# Binder design against a cytochrome P460 domain

This site on a cytochrome P460 domain-containing protein from Thermaceae poses a problem of fit. Much of it is alanine, glycine and proline, which offer little side chain to grip, mixed with larger hydrophobic residues and several charged ones. A binder has to cover the nonpolar surface while leaving polar groups with partners or access to water.

Target sequence: MRSKAAVGLLALGLGVLAQEGFPYPEGFRFWTHVKSMEIQRGHPLYEAFGGLHHIYANPQALAGYLSGKRAFPEGSVIVFDLLEARAEGQALVEGPRKLIGVMVKDSRRYPETEGWGYYAFGADGKPLAIDPKACHACHQGAANTDFVFSAFRP

Starting minibinder, 93 residues: ELKMSPITFPVEDGETLTFGNAKPLENGDYVFPAMLIPEDGSDNPSKIRTLIWKADKEELIYKYFEFDGENYNLIKEKKVKRTLKELEKMVKR

The predicted pose of the binder on its target:
């Protein structure tokens, strides 16, 4: 697409715009599934994260989840895949995707957010405007685990 | 109109917390989640703090919940009046 050159140019010219610096992680549902969770109505986090979510990790991120201190290596990518949760019969099924959140470990690129880039994409796959420092402020609650809340259950 | 931005809120005497991304809701409210995850890696954090701005009353509502193994129980609630313009100033610091 024409914006491929613009992404590269922005990284070289006037400083990096976080949203334009990372492409949609195509094929993330083929990566390692880390966990699933439904946040139902009544849960304190329902307004923020209500629905059914899955966490996926690329190979580098999986190594981070498996490390003793949960230290995530450079190139780790973690995807938070948030969908509507729908009851159909006596089954809970995936509804439409609401958004995805993406964390990218790159210490050279993201020194201001302690090595992590934060990105989000809407239901249509287009980038959402987010402030990475705002994302990181919430994730500082997970500093003991390299700013990653989720745990892998092999 | 608020972007996903952090906000700082006084939760206790002499204590403030920085809440994360402002998420606009369809009804005009804004959600500012903040959460501490227990070291045990459980799916249910033992402590959850939320901050929501309610457009109808123009109030910031802070809540603190603790998990008892089955339910999240409301432990503390604090409400502060803030117009939308005052809220916008808080998130643009």
């Amino acid at each position: 697409m024409r914006s491929k050159a613009a992404v590269g140019l922005l990284a070289l010219g006037l400083g990096v715009l976080a949203q334009e610096g990372f492409p949609y992680p195509e094929g993330f549902r083929f990566w390692t599934h880390v966990k699933s969770m439904e946040i139902q109505r009544g849960h304190p986090l329902y307004e923020a994260f209500g629905g059914l979510h899955h966490i996926y990790a690329n190979p580098q991120a999986l190594a981070g989840y498996l490390s003793g201190k949960r230290a995530f290596p450079e190139g780790s990518v973690i995807v938070f895949d948030l969908l509507e949760a729908r009851a159909e019969g006596q089954a809970l099924v995936e509804g439409p995707r609401k958004l995805i959140g993406v964390m990218v470990k790159d210490s050279r690129r993201y020194p201001e957010t302690e090595g992590w880039g934060y990105y989000a994409f809407g239901a249509d796959g287009k980038p959402l405007a987010i402030d990475p420092k705002a994302c990181h402020a919430c994730h500082q609650g997970a500093a003991n685990t390299d700013f990653v809340f989720s745990a892998f259950r092999p | 109109e608020l972007k996903m931005s952090p906000i700082t809120f006084p939760v206790e005497d002499g204590e403030t917390l920085t809440f994360g991304n402002a998420k606009p809701l369809e009804n005009g409210d804004y959600v500012f989640p903040a959460m501490l995850i227990p070291e045990d890696g459980s799916d249910n954090p033992s402590k959850i703090r939320t901050l929501i701005w309610k457009a109808d009353k123009e109030e910031l509502i802070y809540k603190y919940f603790e998990f008892d193994g089955e339910n999240y129980n409301l432990i503390k609630e604090k409400k502060v009046k803030r117009t939308l313009k005052e809220l916008e100033k808080m998130v643009k610091r």

Every effect on binding described here comes from a computed assessment of a modelled structure, not from an experiment.

The binder meets the target with its strands and loops. At the start, its I48, T50, F65 and Y72 gather around target P44, its P6 and N21 rest on target A134, and its D43 forms salt bridges with target K35 and R153. All swaps are in the binder, and each round is compared with the running best.

## The helix around target A134 and the charged edge

Round 1 makes G20A/I37G. Binder G20, in strand 2, grazes target A134, and loop residue I37 grazes target G141. The variant is predicted to bind more tightly and becomes the running best. In a shifted pose, binder A20 and P33 sit against target A134, binder L36 reaches target C138, and binder E39 makes a backbone hydrogen bond with target G141, while binder P6, K23 and V31 give up contacts. The added methyl may fill a gap and the glycine may let the loop approach, but neither swap is tested alone.

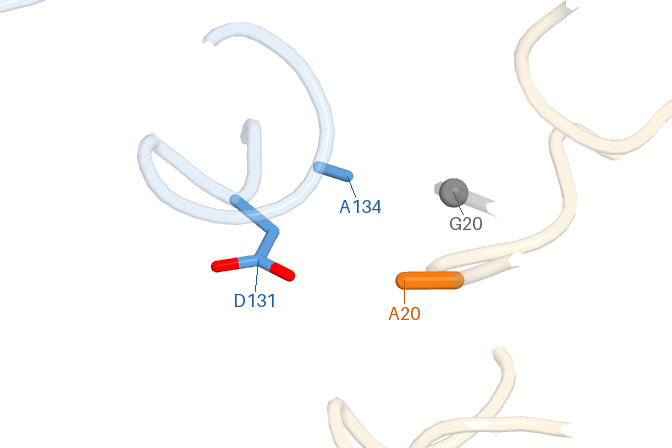
G20A near target D131 and A134, with the old binder laid onto the new pose, the old side chain gray, the new one orange and target residues blue. Only one of the repeated predictions is pictured each time, with dashes for its possible hydrogen bonds; the description keeps to bonds found in a majority of the models.

Round 2 tries M4L/D43H, where binder M4 now lies on target D131 and binder D43 pairs with target K35 and R153. The modelled interaction gets weaker. The pose moves, binder L4 meets target A129, and binder H43 offers only a hydrogen bond to target K35. Losing the negative charge beside these basic residues is a plausible cause, though M4L may contribute.

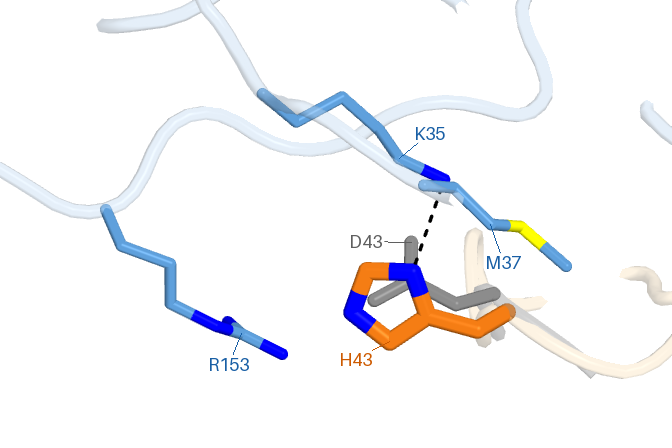
D43H with target K35, M37 and R153.

Round 3 combines M4F/L36D. Binder M4 contacts target D131, and binder L36, in strand 3, lies against target L45, C138 and F149. The result is expected to be a much weaker binder. No reliable pose emerges, so new contacts cannot be read. A carboxylate on that hydrophobic patch would probably be costly to strip of water, but the effect of M4F cannot be separated.

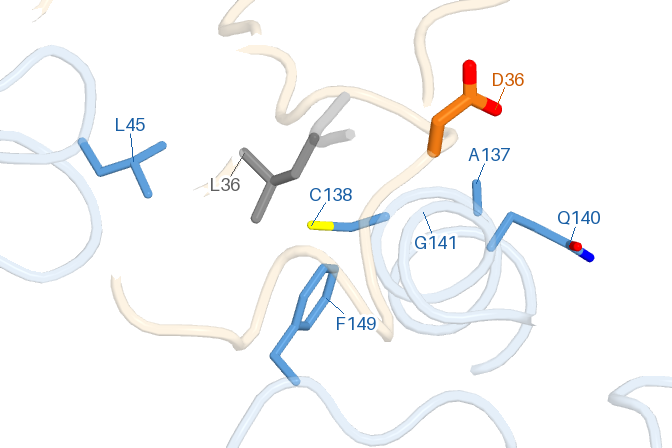
L36D laid onto the earlier design's pose, near target L45, C138, G141 and F149.

## The binder's strands and flanking loops

Round 4 introduces N21R/Y72F. Binder N21, in strand 2, touches target A134, while binder Y72, in strand 6, leans on target H43 and P44. The pair is predicted to be strongly deleterious to binding, and the binder cannot be placed with confidence. Arginine may crowd the target helix, or the loss of the tyrosine hydroxyl may matter.

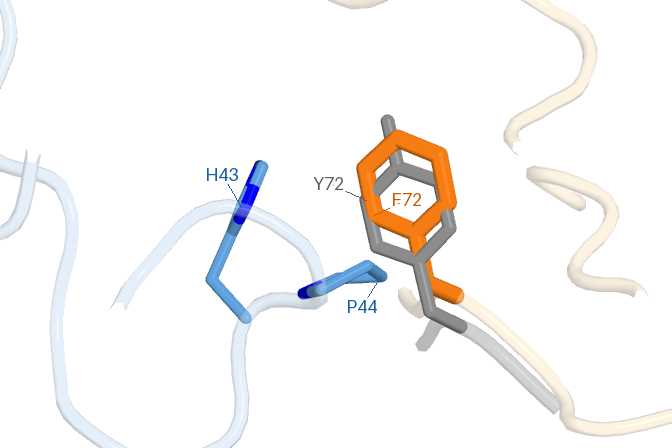
Y72F beside target H43 and P44.

Round 5 alters two loop positions with L25H/D40H. The old residues only brush target E47 and T145, respectively. This design is predicted to bind more weakly. Binder H25 settles on target E47 and binder H40 hydrogen-bonds to target N144, while binder P33 leaves target A134. New peripheral contacts evidently need not help, although the contacts do not clearly explain the decline.

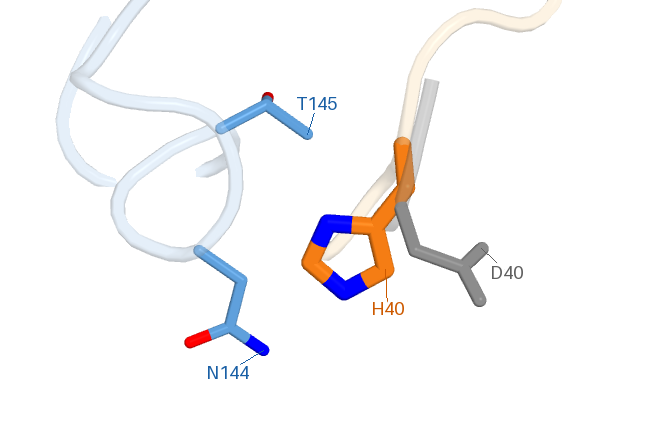
D40H with target N144 and T145.

Round 6 makes the single swap A20P, at the binder alanine resting on target A134. The modelled interaction gets much weaker, with no dependable pose. Proline lacks an amide hydrogen and restricts the backbone, so it probably distorts strand 2.

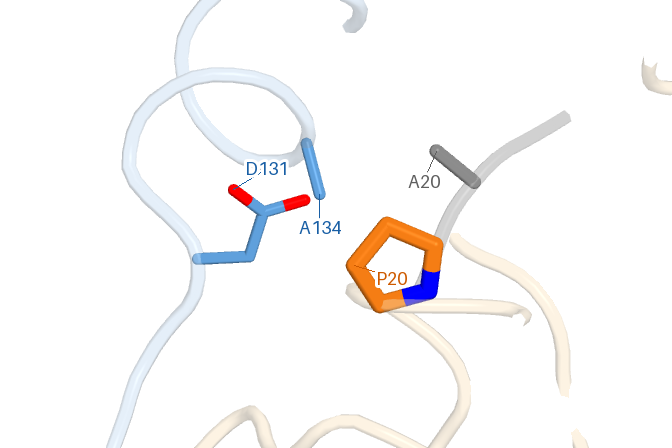
A20P laid onto the earlier design's pose, beside target D131 and A134.

Round 7 tests P38N/I52E. Binder P38, in a loop, lightly touches target G141, and binder I52, in strand 4, skims target E47. The variant is expected to be a weaker binder. Its N38 grazes target G141 and F149, its E52 finds no steady partner, and a shift in pose breaks the backbone hydrogen bond between binder E39 and target G141. Proline may have held the loop in shape, and the new glutamate may be repelled by target E47.

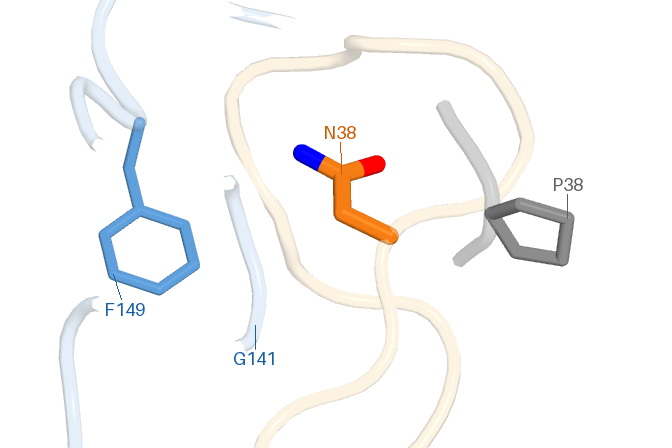
P38N near target G141 and F149.

## The hydrophobic patch around target L45

Round 8 makes A20G/P33F, changing residues in binder strands 2 and 3 that both rest on target A134. The design is predicted to bind much more tightly and becomes the running best. Binder F33 covers target L45 and A48, while the restored G20 skims target A134, A137 and C138. The pose shifts: binder P6 gains target K133 and A134, binder M35 gains target L45, and binder L36 leaves the hydrophobic patch. A larger nonpolar side chain at 33 plausibly fills this surface better, with glycine perhaps making room for the new pose, but the credit belongs to the pair.

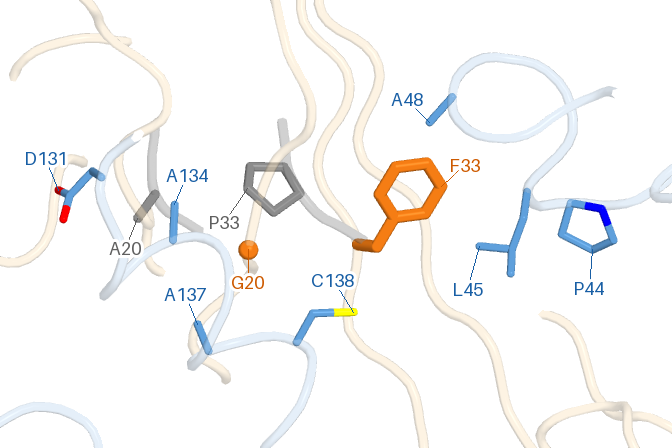
P33F and A20G with target P44, L45, A48, D131, A134, A137 and C138.

Round 9 tries G20M/M35F. Binder G20 has only glancing contact with the target helix, and binder M35, in strand 3, spans target L45, C138 and F149. These swaps together are predicted to be deleterious. Binder M20 reaches target I130, A134 and C135, but F35 lacks the contact with target C138, and binder G37 loses its backbone hydrogen bond to target G141. The extra bulk may prevent the backbones from lying close.

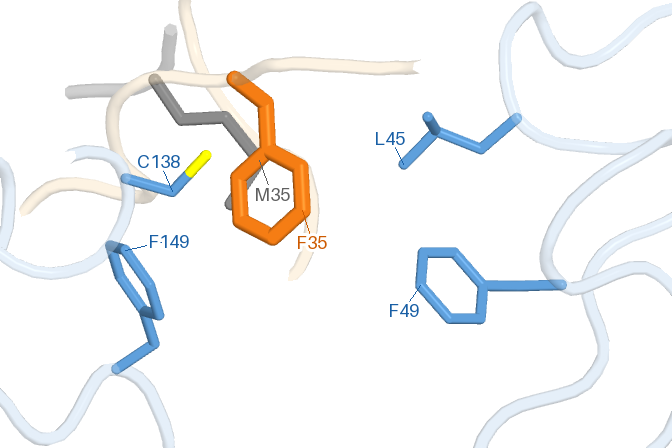
M35F among target L45, F49, C138 and F149.

## The loop at target H43 and P44

Round 10 applies Y72Q to the binder tyrosine lying against target H43 and P44. The modelled interaction gets stronger, and the swap is carried forward. Binder Q72 keeps the contact with target P44 alone, and binder M4 gains target D131. An aromatic ring thus seems unnecessary here. The slimmer polar side chain may let the binder settle better, though the contacts leave the reason open.

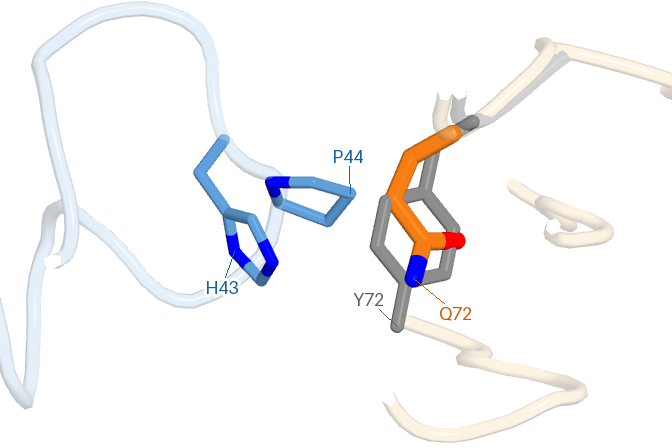
Y72Q beside target H43 and P44.

Round 11 shortens a strand 4 side chain with I48V. The isoleucine touches target P44 and L45. The swap is predicted to be neutral, and the running best keeps I48. Valine retains only target P44, suggesting that the reach to target L45 adds little, perhaps because binder F33 and M35 already cover it.

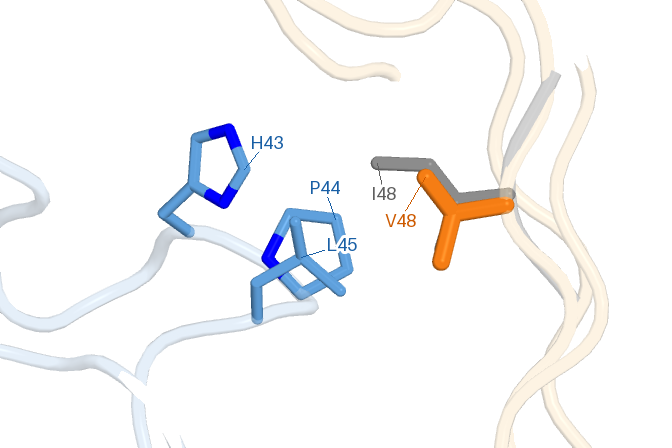
I48V with target H43, P44 and L45.

Round 12 makes N44M in a binder loop, where the asparagine hydrogen-bonds to target H43. The variant is predicted to bind much more weakly. The methionine lies against target M37, but the hydrogen bond is gone. Since this is the only swap, it suggests that nonpolar contact cannot replace the polar pairing.

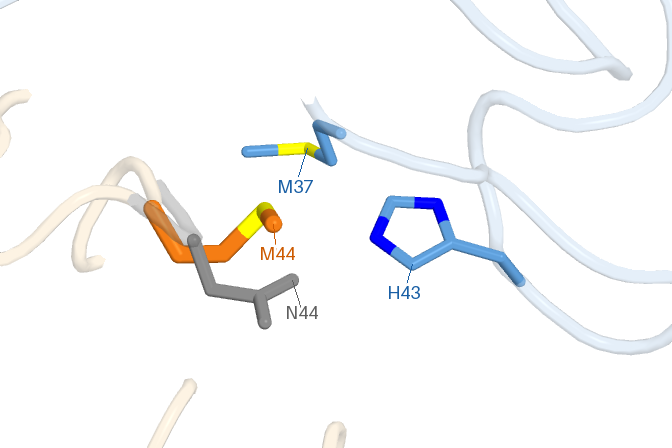
N44M near target M37 and H43.

## Binder loops and strands facing the target helices

Round 13 tests P6W at a binder loop proline that sits on target K133 and A134. This is expected to be a weaker binder. Tryptophan keeps both contacts and adds target D131, so the contacts do not explain the result. Proline's rigidity or compactness may be what matters.

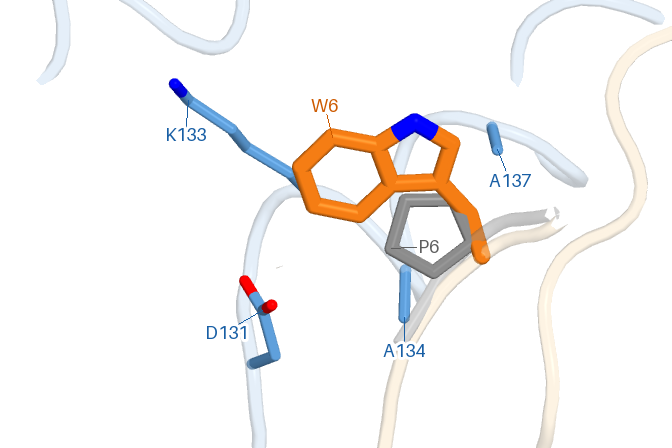
P6W with target D131, K133, A134 and A137.

Round 14 pairs F33V/S42D. Binder F33 covers target L45 and A48, and loop residue S42 just reaches target R153. Predicted binding is essentially unchanged, and neither swap is kept. Binder V33 touches target L45 and C138, while D42 still only grazes target R153. Binder M4 loses target I130 and D131, and binder T50 loses target P44. Position 33 may accept a smaller hydrophobic residue, unless the added negative charge is offsetting a loss.

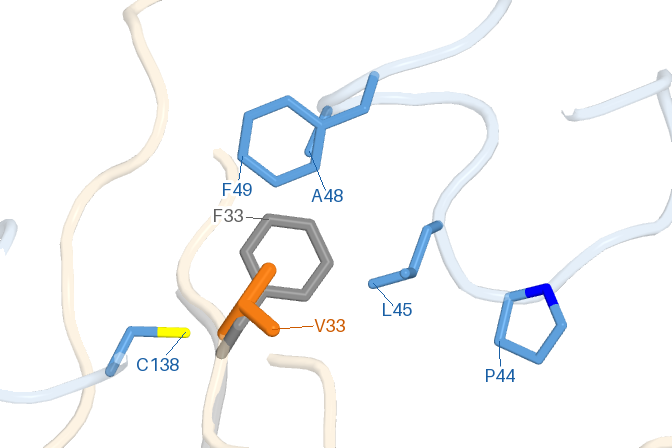
F33V among target P44, L45, A48, F49 and C138.

Round 15 makes F19M/N44P. Binder F19, in strand 2, brushes target A137, and binder N44 hydrogen-bonds to target H43. The modelled interaction gets much weaker. Binder M19 keeps the same light contact, but the new proline has no steady partner, and binder P38 comes off target F149. In light of round 12, the lost hydrogen bond is a likely cause, possibly along with a distorted loop, though F19M is not ruled out.

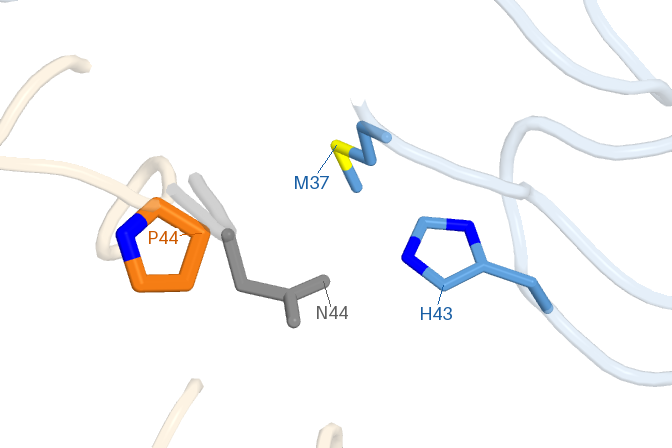
N44P near target M37 and H43.

## The interface as a whole

The best design is the one from round 10, predicted to bind much more tightly than the start and modelled with a confident interface. It carries P33F/I37G/Y72Q, with position 20 back at glycine.

Final sequence: ELKMSPITFPVEDGETLTFGNAKPLENGDYVFFAMLGPEDGSDNPSKIRTLIWKADKEELIYKYFEFDGENQNLIKEKKVKRTLKELEKMVKR

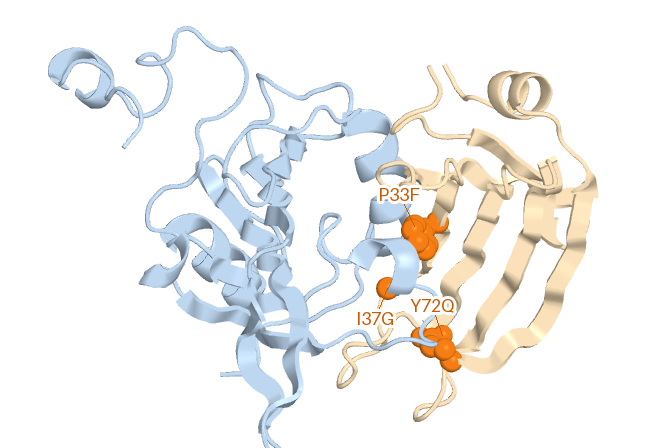
The whole final complex, with the target pale blue, the binder pale orange and side chains that differ from the start as orange spheres.

The predictions favor a hydrophobic center, with binder F33 and M35 covering target L45 and its neighbors, and binder I48, T50, F65 and Q72 surrounding target P44. Valine appears tolerated at 48 and possibly at 33, and glutamine is preferred to tyrosine at 72. Along the target helix they favor compact binder residues: proline at 6, glycine or alanine at 20 depending on the pose, and glycine at 37, whose backbone hydrogen-bonds to target G141 while binder P38 rests on target F149.

Among polar contacts, they favor asparagine at binder position 44 for target H43 and, less certainly, aspartate at binder position 43 for target R153. They argue against removing those polar partners, putting proline at 20 or putting tryptophan at 6. On the evidence of paired swaps, they also disfavor an acidic residue facing the hydrophobic patch and added bulk at binder positions 20, 21 and 35.